# Replacements in an antibody Fv against V-type ATP synthase subunit F

The target was V-type ATP synthase subunit F from Candidatus Nanohaloarchaea.

Target sequence: MRSIATLGTKDFNLGFKLAGVDKTYTDTSEFEQILDEGRHGILVVQGDTYQELPGRLRERADSSAEPVVVPLSEEAESERLDRKIKQAIGTDITE

Starting Fv, numbered sequentially along each chain: VH: EVQLVESGAEVKKPGASVKVSCKASGYLSIGSGITWVRQAPGQGLEWMGWIFPDFDVANYAQRLQGRVTMTTDTSTSTAYMELRSLRSDDTAVYYCARLSLFPRGGSVVTFDPWGQGTLVTVSS VL: DIQMTQSPSSLSASVGDRVTITCRASQSIISFLNWYQQKPGKAPKLLISAYNYRHSGVPSRFSGSGSGTDFTLTISSLQPDDFATYYCQQVGQVPYTFGQGTKLEIK

This is the structural model for those sequences.
Amino acid sequence: MRSIATLGTKDFNLGFKLAGVDKTYTDTSEFEQILDEGRHGILVVQGDTYQELPGRLRERADSSAEPVVVPLSEEAESERLDRKIKQAIGTDITE
Amino acid sequence: EVQLVESGAEVKKPGASVKVSCKASGYLSIGSGITWVRQAPGQGLEWMGWIFPDFDVANYAQRLQGRVTMTTDTSTSTAYMELRSLRSDDTAVYYCARLSLFPRGGSVVTFDPWGQGTLVTVSS
Amino acid sequence: DIQMTQSPSSLSASVGDRVTITCRASQSIISFLNWYQQKPGKAPKLLISAYNYRHSGVPSRFSGSGSGTDFTLTISSLQPDDFATYYCQQVGQVPYTFGQGTKLEIK
């Protein structure tokens, strides 16, 4: 399997953890280091997190080949999904 | 909404390969995956693996590692599952389903909808 | 791998009956459990996700409960359309595993 990692909130990362993605990040300050290290084939980034990045980092992400950066939009960021995850499981699962 | 249509039934001999197709019609949201599940006659359901077309990455059940390949053709909205080195105990109905990590209504992981299933019979 | 054990394996009931089907996981799956209905010759159909969330279009007589390792699907008043096989599925970790099924037959 090609190496996948995710960057987003704990709730965003949970679905990917349940799908077998072991490496997840919550701290956007690590984004440039993740690109510099190139340890992942693909980095999936929560859409809100991606939109909040400085323009130079977004440009860097758009041209990155290792990792290929894939922002996920709207369906992954639903407020209703976030509330249902919190309701169903609480906050301890990602530690 | 989304409908998944699979290819027709197949009869194979032991040692052959089979490639089942799963065509998505309707809207398939970004970040959705396709998963494959098989059901031997009179038996329960066995998960085989998934693929996420948006980044062409697949993950296979360890039991099938080395014999299965999952691919997509985004131009035709079609996913494929190929199972090699067939044995008689691979006789089953092969389902594709949409894998949703963030389904509406707050579910975390679901398989919905499902294709109609493809019967693969492996016999001498 | 997480083993899912359903009980009973089969059940006879009449229209109007209240039916319960149980599902036990070999280790905690917290709330990451789905329920599916399957009729002969048809694909499974998602009923309930996240142990208790009823999927759109599913009749309100279907409900789920439980947590951790023990989960229950309840049909409050059986209808003719409900005679089918029911499967639980854990989605707490790969490989995703299903219970062996519970066949619900007309009495």

All structures and binding effects here were computed, not measured, and may be mistaken.

## Around target Leu18 and Ala19

The first mutant, light V94M, had weaker predicted binding than its parent, the starting Fv. Light Val94 in CDR-L3 had rested against Ala19 on a target helix, whereas the methionine mutant could not be placed reliably. The longer side chain may have fitted poorly into a space suited to valine.

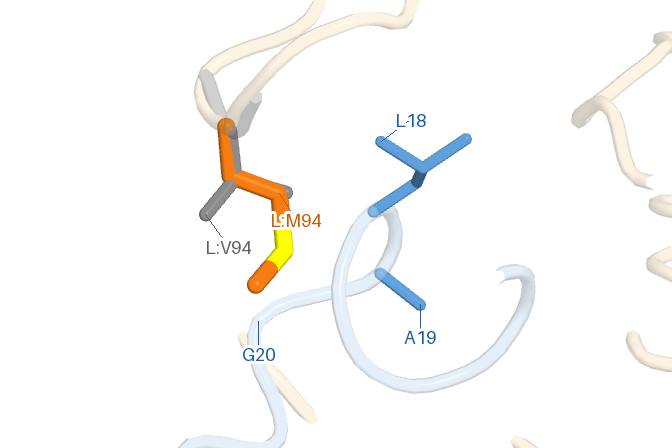
Light V94M near target Leu18, Ala19 and Gly20, with the old side chain gray, the new one orange and target residues blue. The close-ups each come from a single predicted structure, whose polar contacts are dashed; some don't hold up in repeat predictions, and the text doesn't count them.

Heavy V109F lowered predicted affinity sharply. Heavy Val109 in CDR-H3 had made a hydrophobic contact with target Leu18, and no trustworthy complex emerged with phenylalanine. Both residues are nonpolar, so the ring's size or shape was the likelier problem.

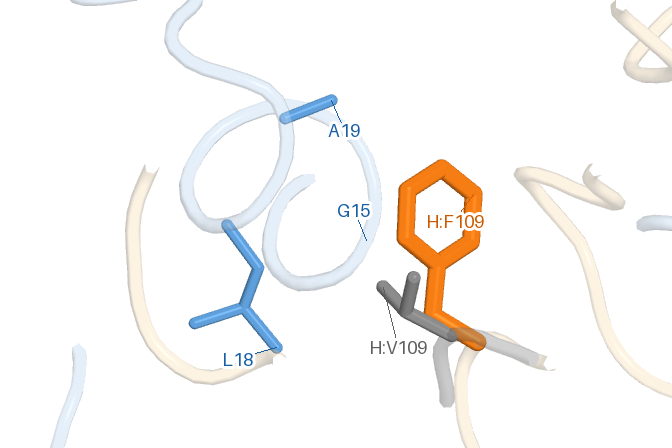
Heavy V109F beside target Gly15, Leu18 and Ala19.

With light F32Y, predicted binding was stronger, and this mutant became the parent. The CDR-L1 ring lay against target Leu14 and Leu18 before and after, but the pose shifted and heavy Asn59 gained a hydrogen bond to the backbone of target Ala19. Tyrosine kept the aromatic surface while adding a polar tip, which may have suited the edge of this leucine patch.

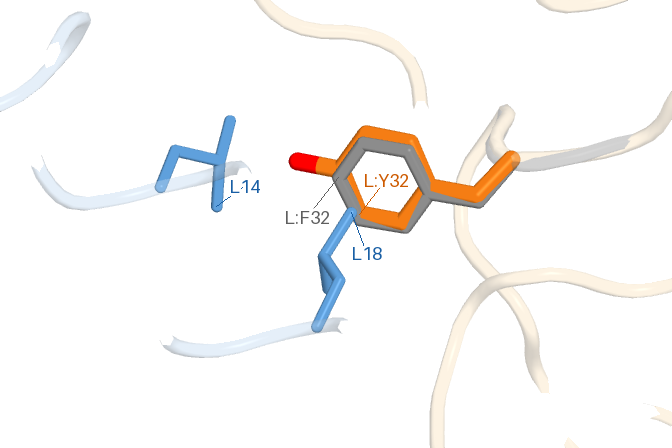
Light F32Y with target Leu14 and Leu18.

Heavy P103L/light G92P gave much weaker predicted binding. Heavy Pro103 in CDR-H3 had made no consistent target contact, and light Gly92 in CDR-L3 had only grazed target Leu18. The mutant's pose was uncertain. Removing one proline and adding another could have reshaped either loop, and the two effects could not be separated.

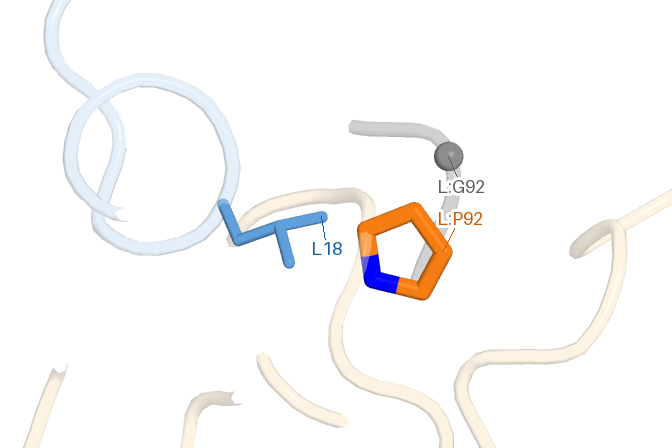
Light G92P next to target Leu18.

Predicted affinity fell steeply with heavy W50Y/P103H. Heavy Trp50 in CDR-H2 had both covered target Ala19 and hydrogen-bonded to its backbone, and the mutant had no dependable pose. Tyrosine may have been unable to fill both roles, although the loss of heavy Pro103, shared with the previous mutant, was also a possible cause.

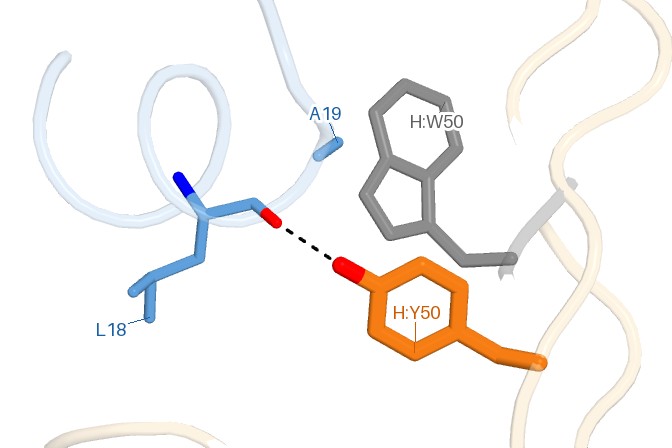
Heavy W50Y near target Leu18 and Ala19.

## The target strands and the neighbouring helix

Heavy F55Y made predicted binding much weaker. Heavy Phe55 in CDR-H2 had sat on the target strand residues Ile42, Val44 and Val70, and the mutant's placement was unresolved. In this parent's arrangement, the added hydroxyl may have faced a nonpolar surface with no hydrogen-bond partner.

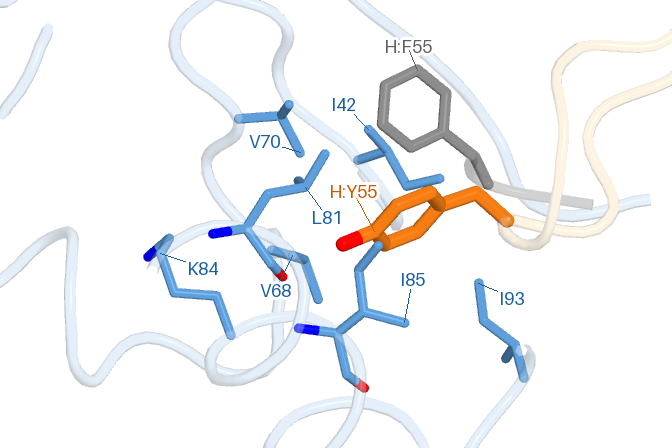
Heavy F55Y among target residues including Ile42, Val68, Val70 and Ile85.

For heavy L101P/light Y96K, predicted affinity was far lower. Heavy Leu101 in CDR-H3 had covered target Gly15 and Phe16, while light Tyr96 in CDR-L3 had leaned on target Leu18 and hydrogen-bonded to the backbone there and at Ala19. No convincing pose remained. Proline could have distorted the heavy loop, or lysine could have brought an unpaired charge to the hydrophobic helix face.

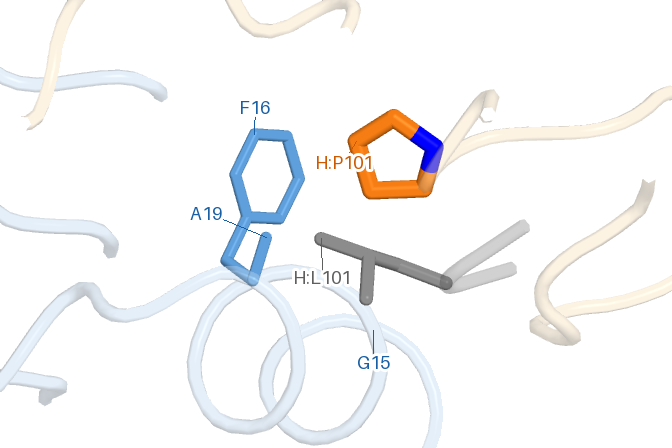
Heavy L101P with target Gly15, Phe16 and Ala19.

Light G92L greatly weakened predicted binding. The glycine had only brushed target Leu18, yet leucine left the complex poorly defined. This single replacement suggested that the position had little room for a side chain or needed a backbone shape that glycine adopts easily.

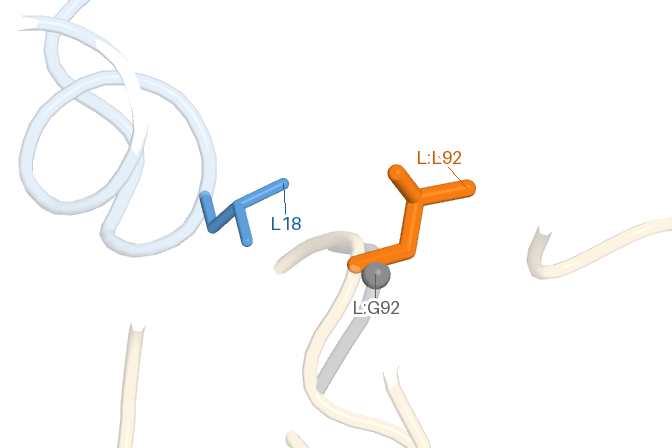
Light G92L beside target Leu18.

Heavy D54E/S107Y had much lower predicted affinity than the parent. Heavy Asp54 in CDR-H2 had made glancing contact with target Ile85 and Ile93, and heavy Ser107 in CDR-H3 had no regular target partner. Both side chains grew, but without a reliable mutant structure the contacts did not explain the loss.

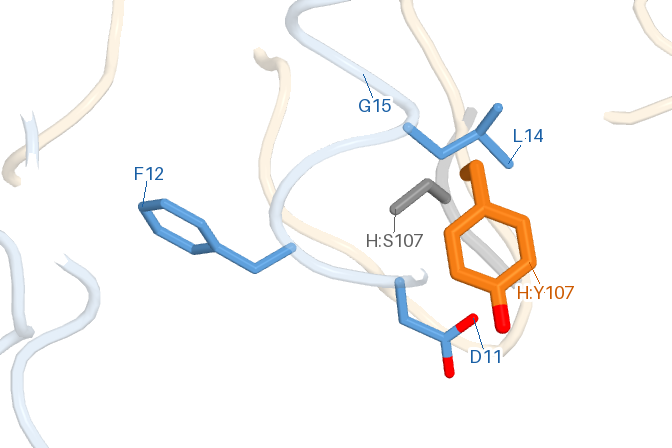
Heavy S107Y near target Asp11, Phe12, Leu14 and Gly15.

Predicted binding was far weaker for heavy G31L/F52L. Heavy Gly31 in CDR-H1 had just reached target Leu72, heavy Phe52 in CDR-H2 had no persistent target contact, and the mutant could not be positioned with confidence. Either the added bulk or the missing ring might have disturbed the antibody's own loops.

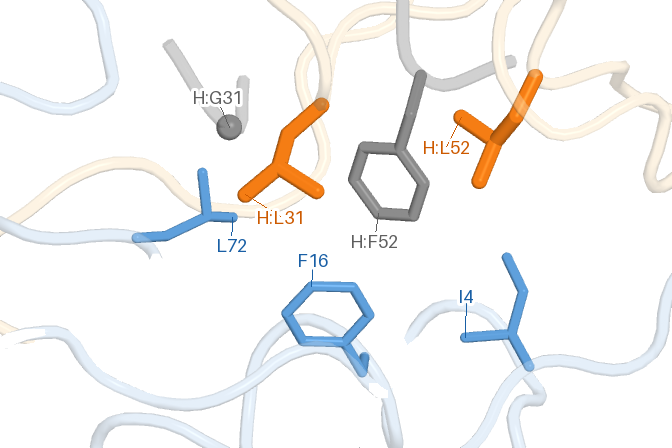
Heavy G31L/F52L with target Ile4, Phe16 and Leu72.

Heavy F52W lowered predicted affinity. The phenylalanine had no steady target contact to lose, and the tryptophan mutant gave no clear pose. Crowding of neighbouring loop residues was plausible, but the contacts offered no evidence for it.

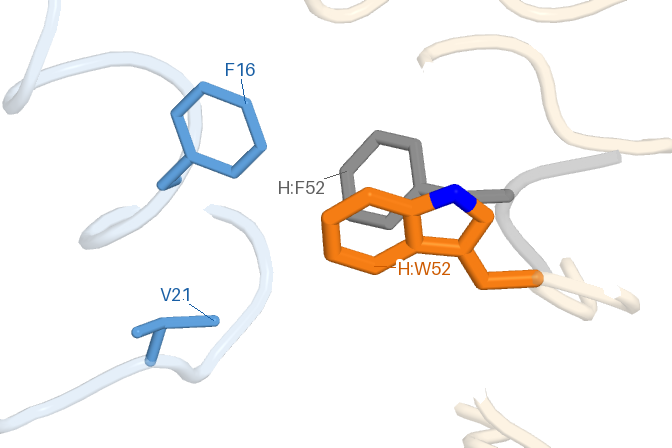
Heavy F52W near target Phe16 and Val21.

## Around target Leu14 and Phe16

Light Y32W bound more weakly than the parent in the prediction. Tryptophan still met target Leu14 and Leu18, but the pose moved: heavy Phe55 gained contact with target Phe16, and heavy Asn59 lost its hydrogen bond to target Ala19. The larger ring may have seated the Fv less favourably than tyrosine did.

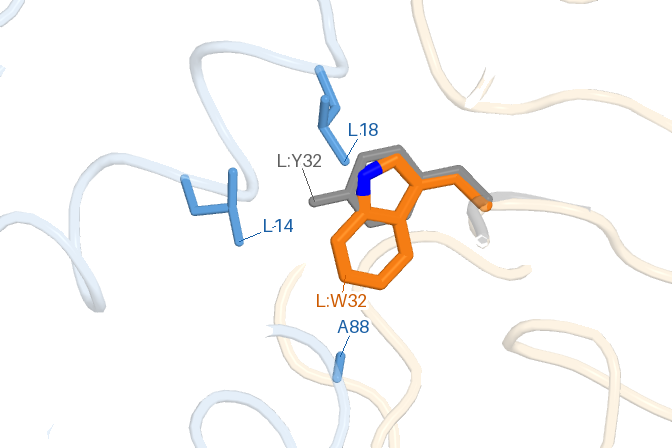
Light Y32W with target Leu14, Leu18 and Ala88.

Heavy S107P raised predicted affinity greatly and was carried into the new parent. Where serine had made no lasting contact, proline pressed against target Asp11 and Leu14. Its ring probably supplied compact packing surface while stiffening CDR-H3.

As the pose adjusted, heavy Phe55 gained target Phe16 and Leu72, and heavy Phe102 exchanged target Leu72 for Gly15. Heavy Leu101 left target Gly15, and the bond from heavy Asn59 to target Ala19 disappeared, so that bond was not required for stronger predicted binding.

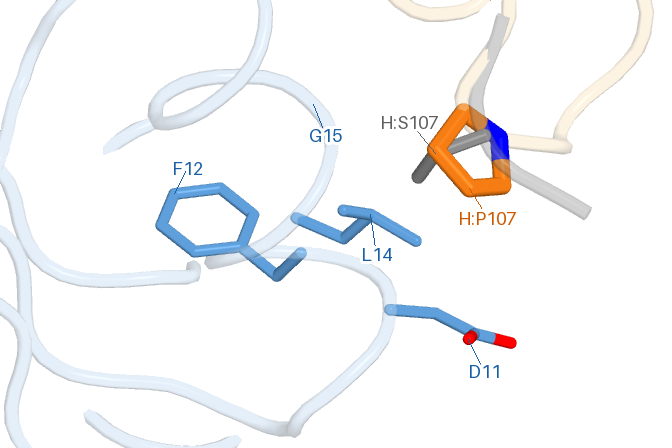
Heavy S107P beside target Asp11, Phe12, Leu14 and Gly15.

Heavy G33F/F55Y strengthened predicted binding, and both replacements joined the parent. In CDR-H1, heavy Phe33 reached target Phe16, where glycine had made no stable contact. Heavy Tyr55 lay on target Ile42 and Val70, whereas phenylalanine had covered Phe16, Val44, Val70 and Leu72. Heavy Asn59 regained its bond to target Ala19, and heavy Leu101 traded target Ala19 for Gly15.

Heavy F55Y alone had been very unfavourable in an earlier parent, so its effect appeared to depend on its surroundings. Heavy Phe33 may have taken over target Phe16 and let the tyrosine settle differently. However, heavy Pro107 had also arrived in between, and neither new replacement was tested alone in this parent.

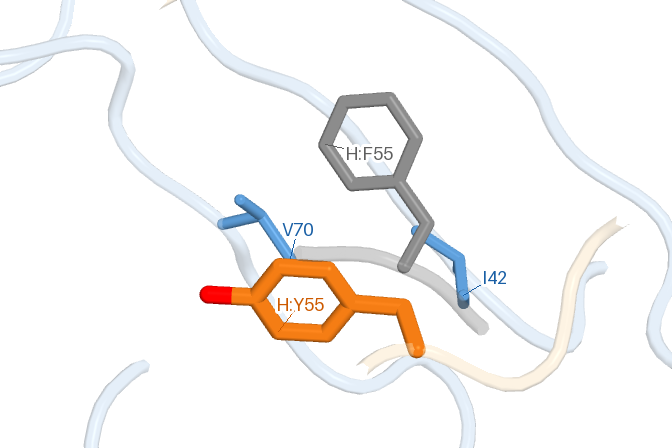
Heavy F55Y with target Ile42 and Val70.

## The CDR-H3 tip and nearby loops

With heavy G105A, predicted affinity was lower. Neither glycine nor alanine engaged the target consistently, but the pose shifted and heavy Pro107 lost target Asp11. Even a methyl group may have altered the turn that positioned the proline.

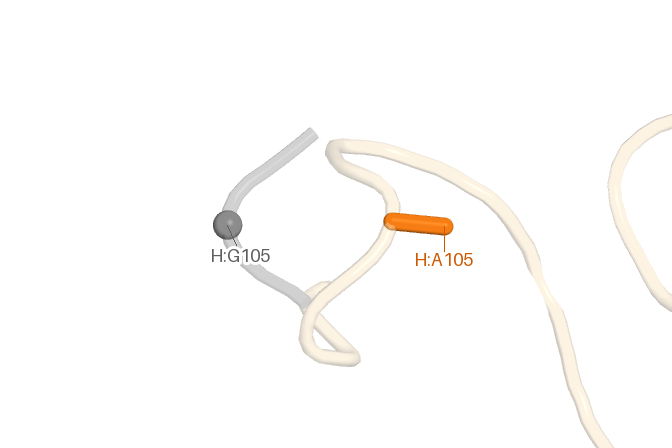
Heavy G105A, with no target residue close enough to draw.

Heavy F33G/R104G left predicted binding much weaker. Returning heavy position 33 to glycine removed its contact with target Phe16, while heavy position 104 had no steady partner in either form. In the shifted pose, heavy Tyr55 gained target Ile4 and Val44, heavy Val57 lost target Ile42, and heavy Asn59 lost its bond to target Ala19. This fitted a useful role for heavy Phe33, though a looser CDR-H3 with the extra glycine could also have contributed.

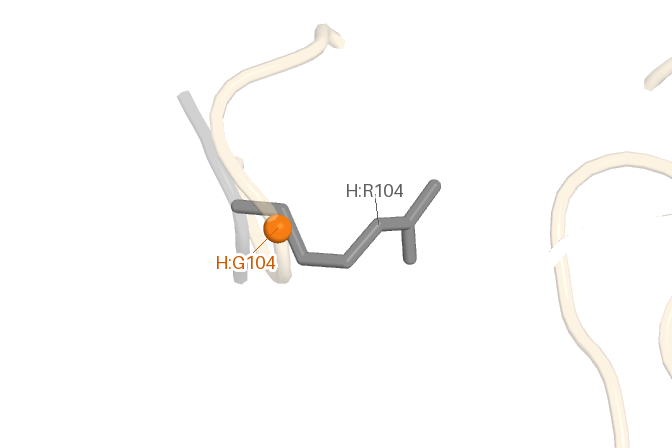
Heavy R104G, with no target residue near enough to be shown.

Predicted binding weakened with heavy G105Y. The pose moved, but tyrosine found no regular target contact, just as glycine had not. The contacts did not explain the result, although together with the alanine mutant it suggested that the loop preferred glycine's backbone freedom.

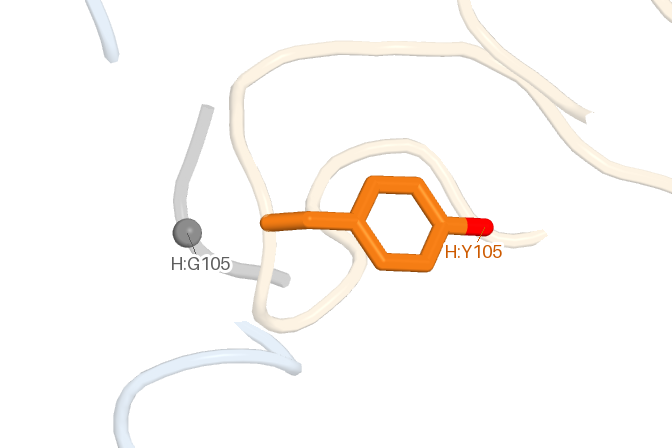
Heavy G105Y, with no target residue within drawing range.

Heavy P107I/light G92T brought a large drop in predicted affinity. Isoleucine lost the proline's contacts with target Asp11 and Leu14, and light Thr92, like glycine, only skimmed target Leu18. The pose changed, with heavy Leu101 gaining target Ala19, heavy Val108 gaining target Leu14, and heavy Phe102 losing target Gly15. Either replacement could have been responsible, since earlier single mutants had favoured both heavy Pro107 and light Gly92.

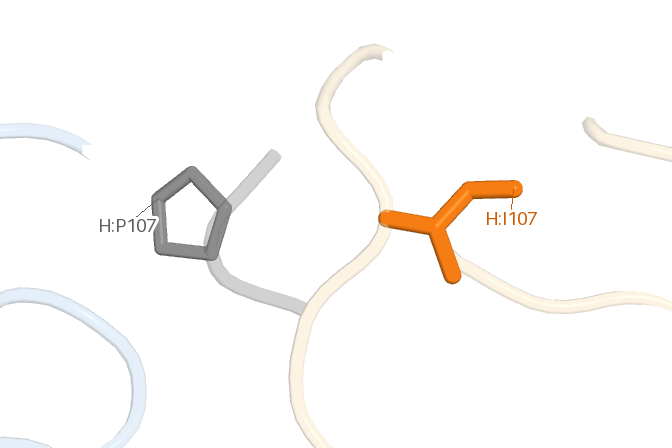
Heavy P107I, with no target residue close enough to appear.

## The whole interface

The best design carried heavy G33F/F55Y/S107P and light F32Y. Its predicted binding was much stronger than that of the starting Fv, and its interface was modelled with confidence.

Final Fv: VH: EVQLVESGAEVKKPGASVKVSCKASGYLSIGSFITWVRQAPGQGLEWMGWIFPDYDVANYAQRLQGRVTMTTDTSTSTAYMELRSLRSDDTAVYYCARLSLFPRGGPVVTFDPWGQGTLVTVSS VL: DIQMTQSPSSLSASVGDRVTITCRASQSIISYLNWYQQKPGKAPKLLISAYNYRHSGVPSRFSGSGSGTDFTLTISSLQPDDFATYYCQQVGQVPYTFGQGTKLEIK

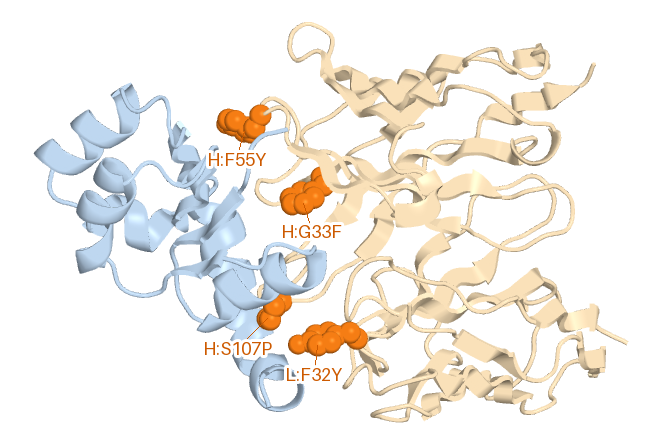
The final complex, with the target pale blue, the binder pale orange and side chains that differ from the start as orange spheres.

The predictions favoured a closely fitted, largely hydrophobic cover over the target helix. Heavy Pro107 supplied a compact ring at target Asp11 and Leu14, and the large nonpolar side chains of heavy Phe33, Leu101 and Phe102 gathered around target Phe16. Target Leu18 suited the aromatic rings of light Tyr32 and Tyr96 alongside the small heavy Val109, while target Ala19 suited light Val94 and heavy Trp50. Hydrogen bonds went to the target backbone at Leu18 and Ala19, from light Tyr96 and heavy Trp50 and Asn59.

On the target strands, the models favoured aromatic or aliphatic side chains, with heavy Phe52, Tyr55 and Val57 together covering target Ile4, Ile42, Val44 and Val70. Tyrosine at heavy position 55 was favoured only in the company of heavy Phe33 and Pro107.

The predictions argued against enlarging heavy Val109 or light Val94, placing tryptophan at heavy 52 or light 32, and adding side chains at light Gly92 or heavy Gly105. Less directly, the double mutants supported keeping heavy Trp50, Leu101 and Pro103.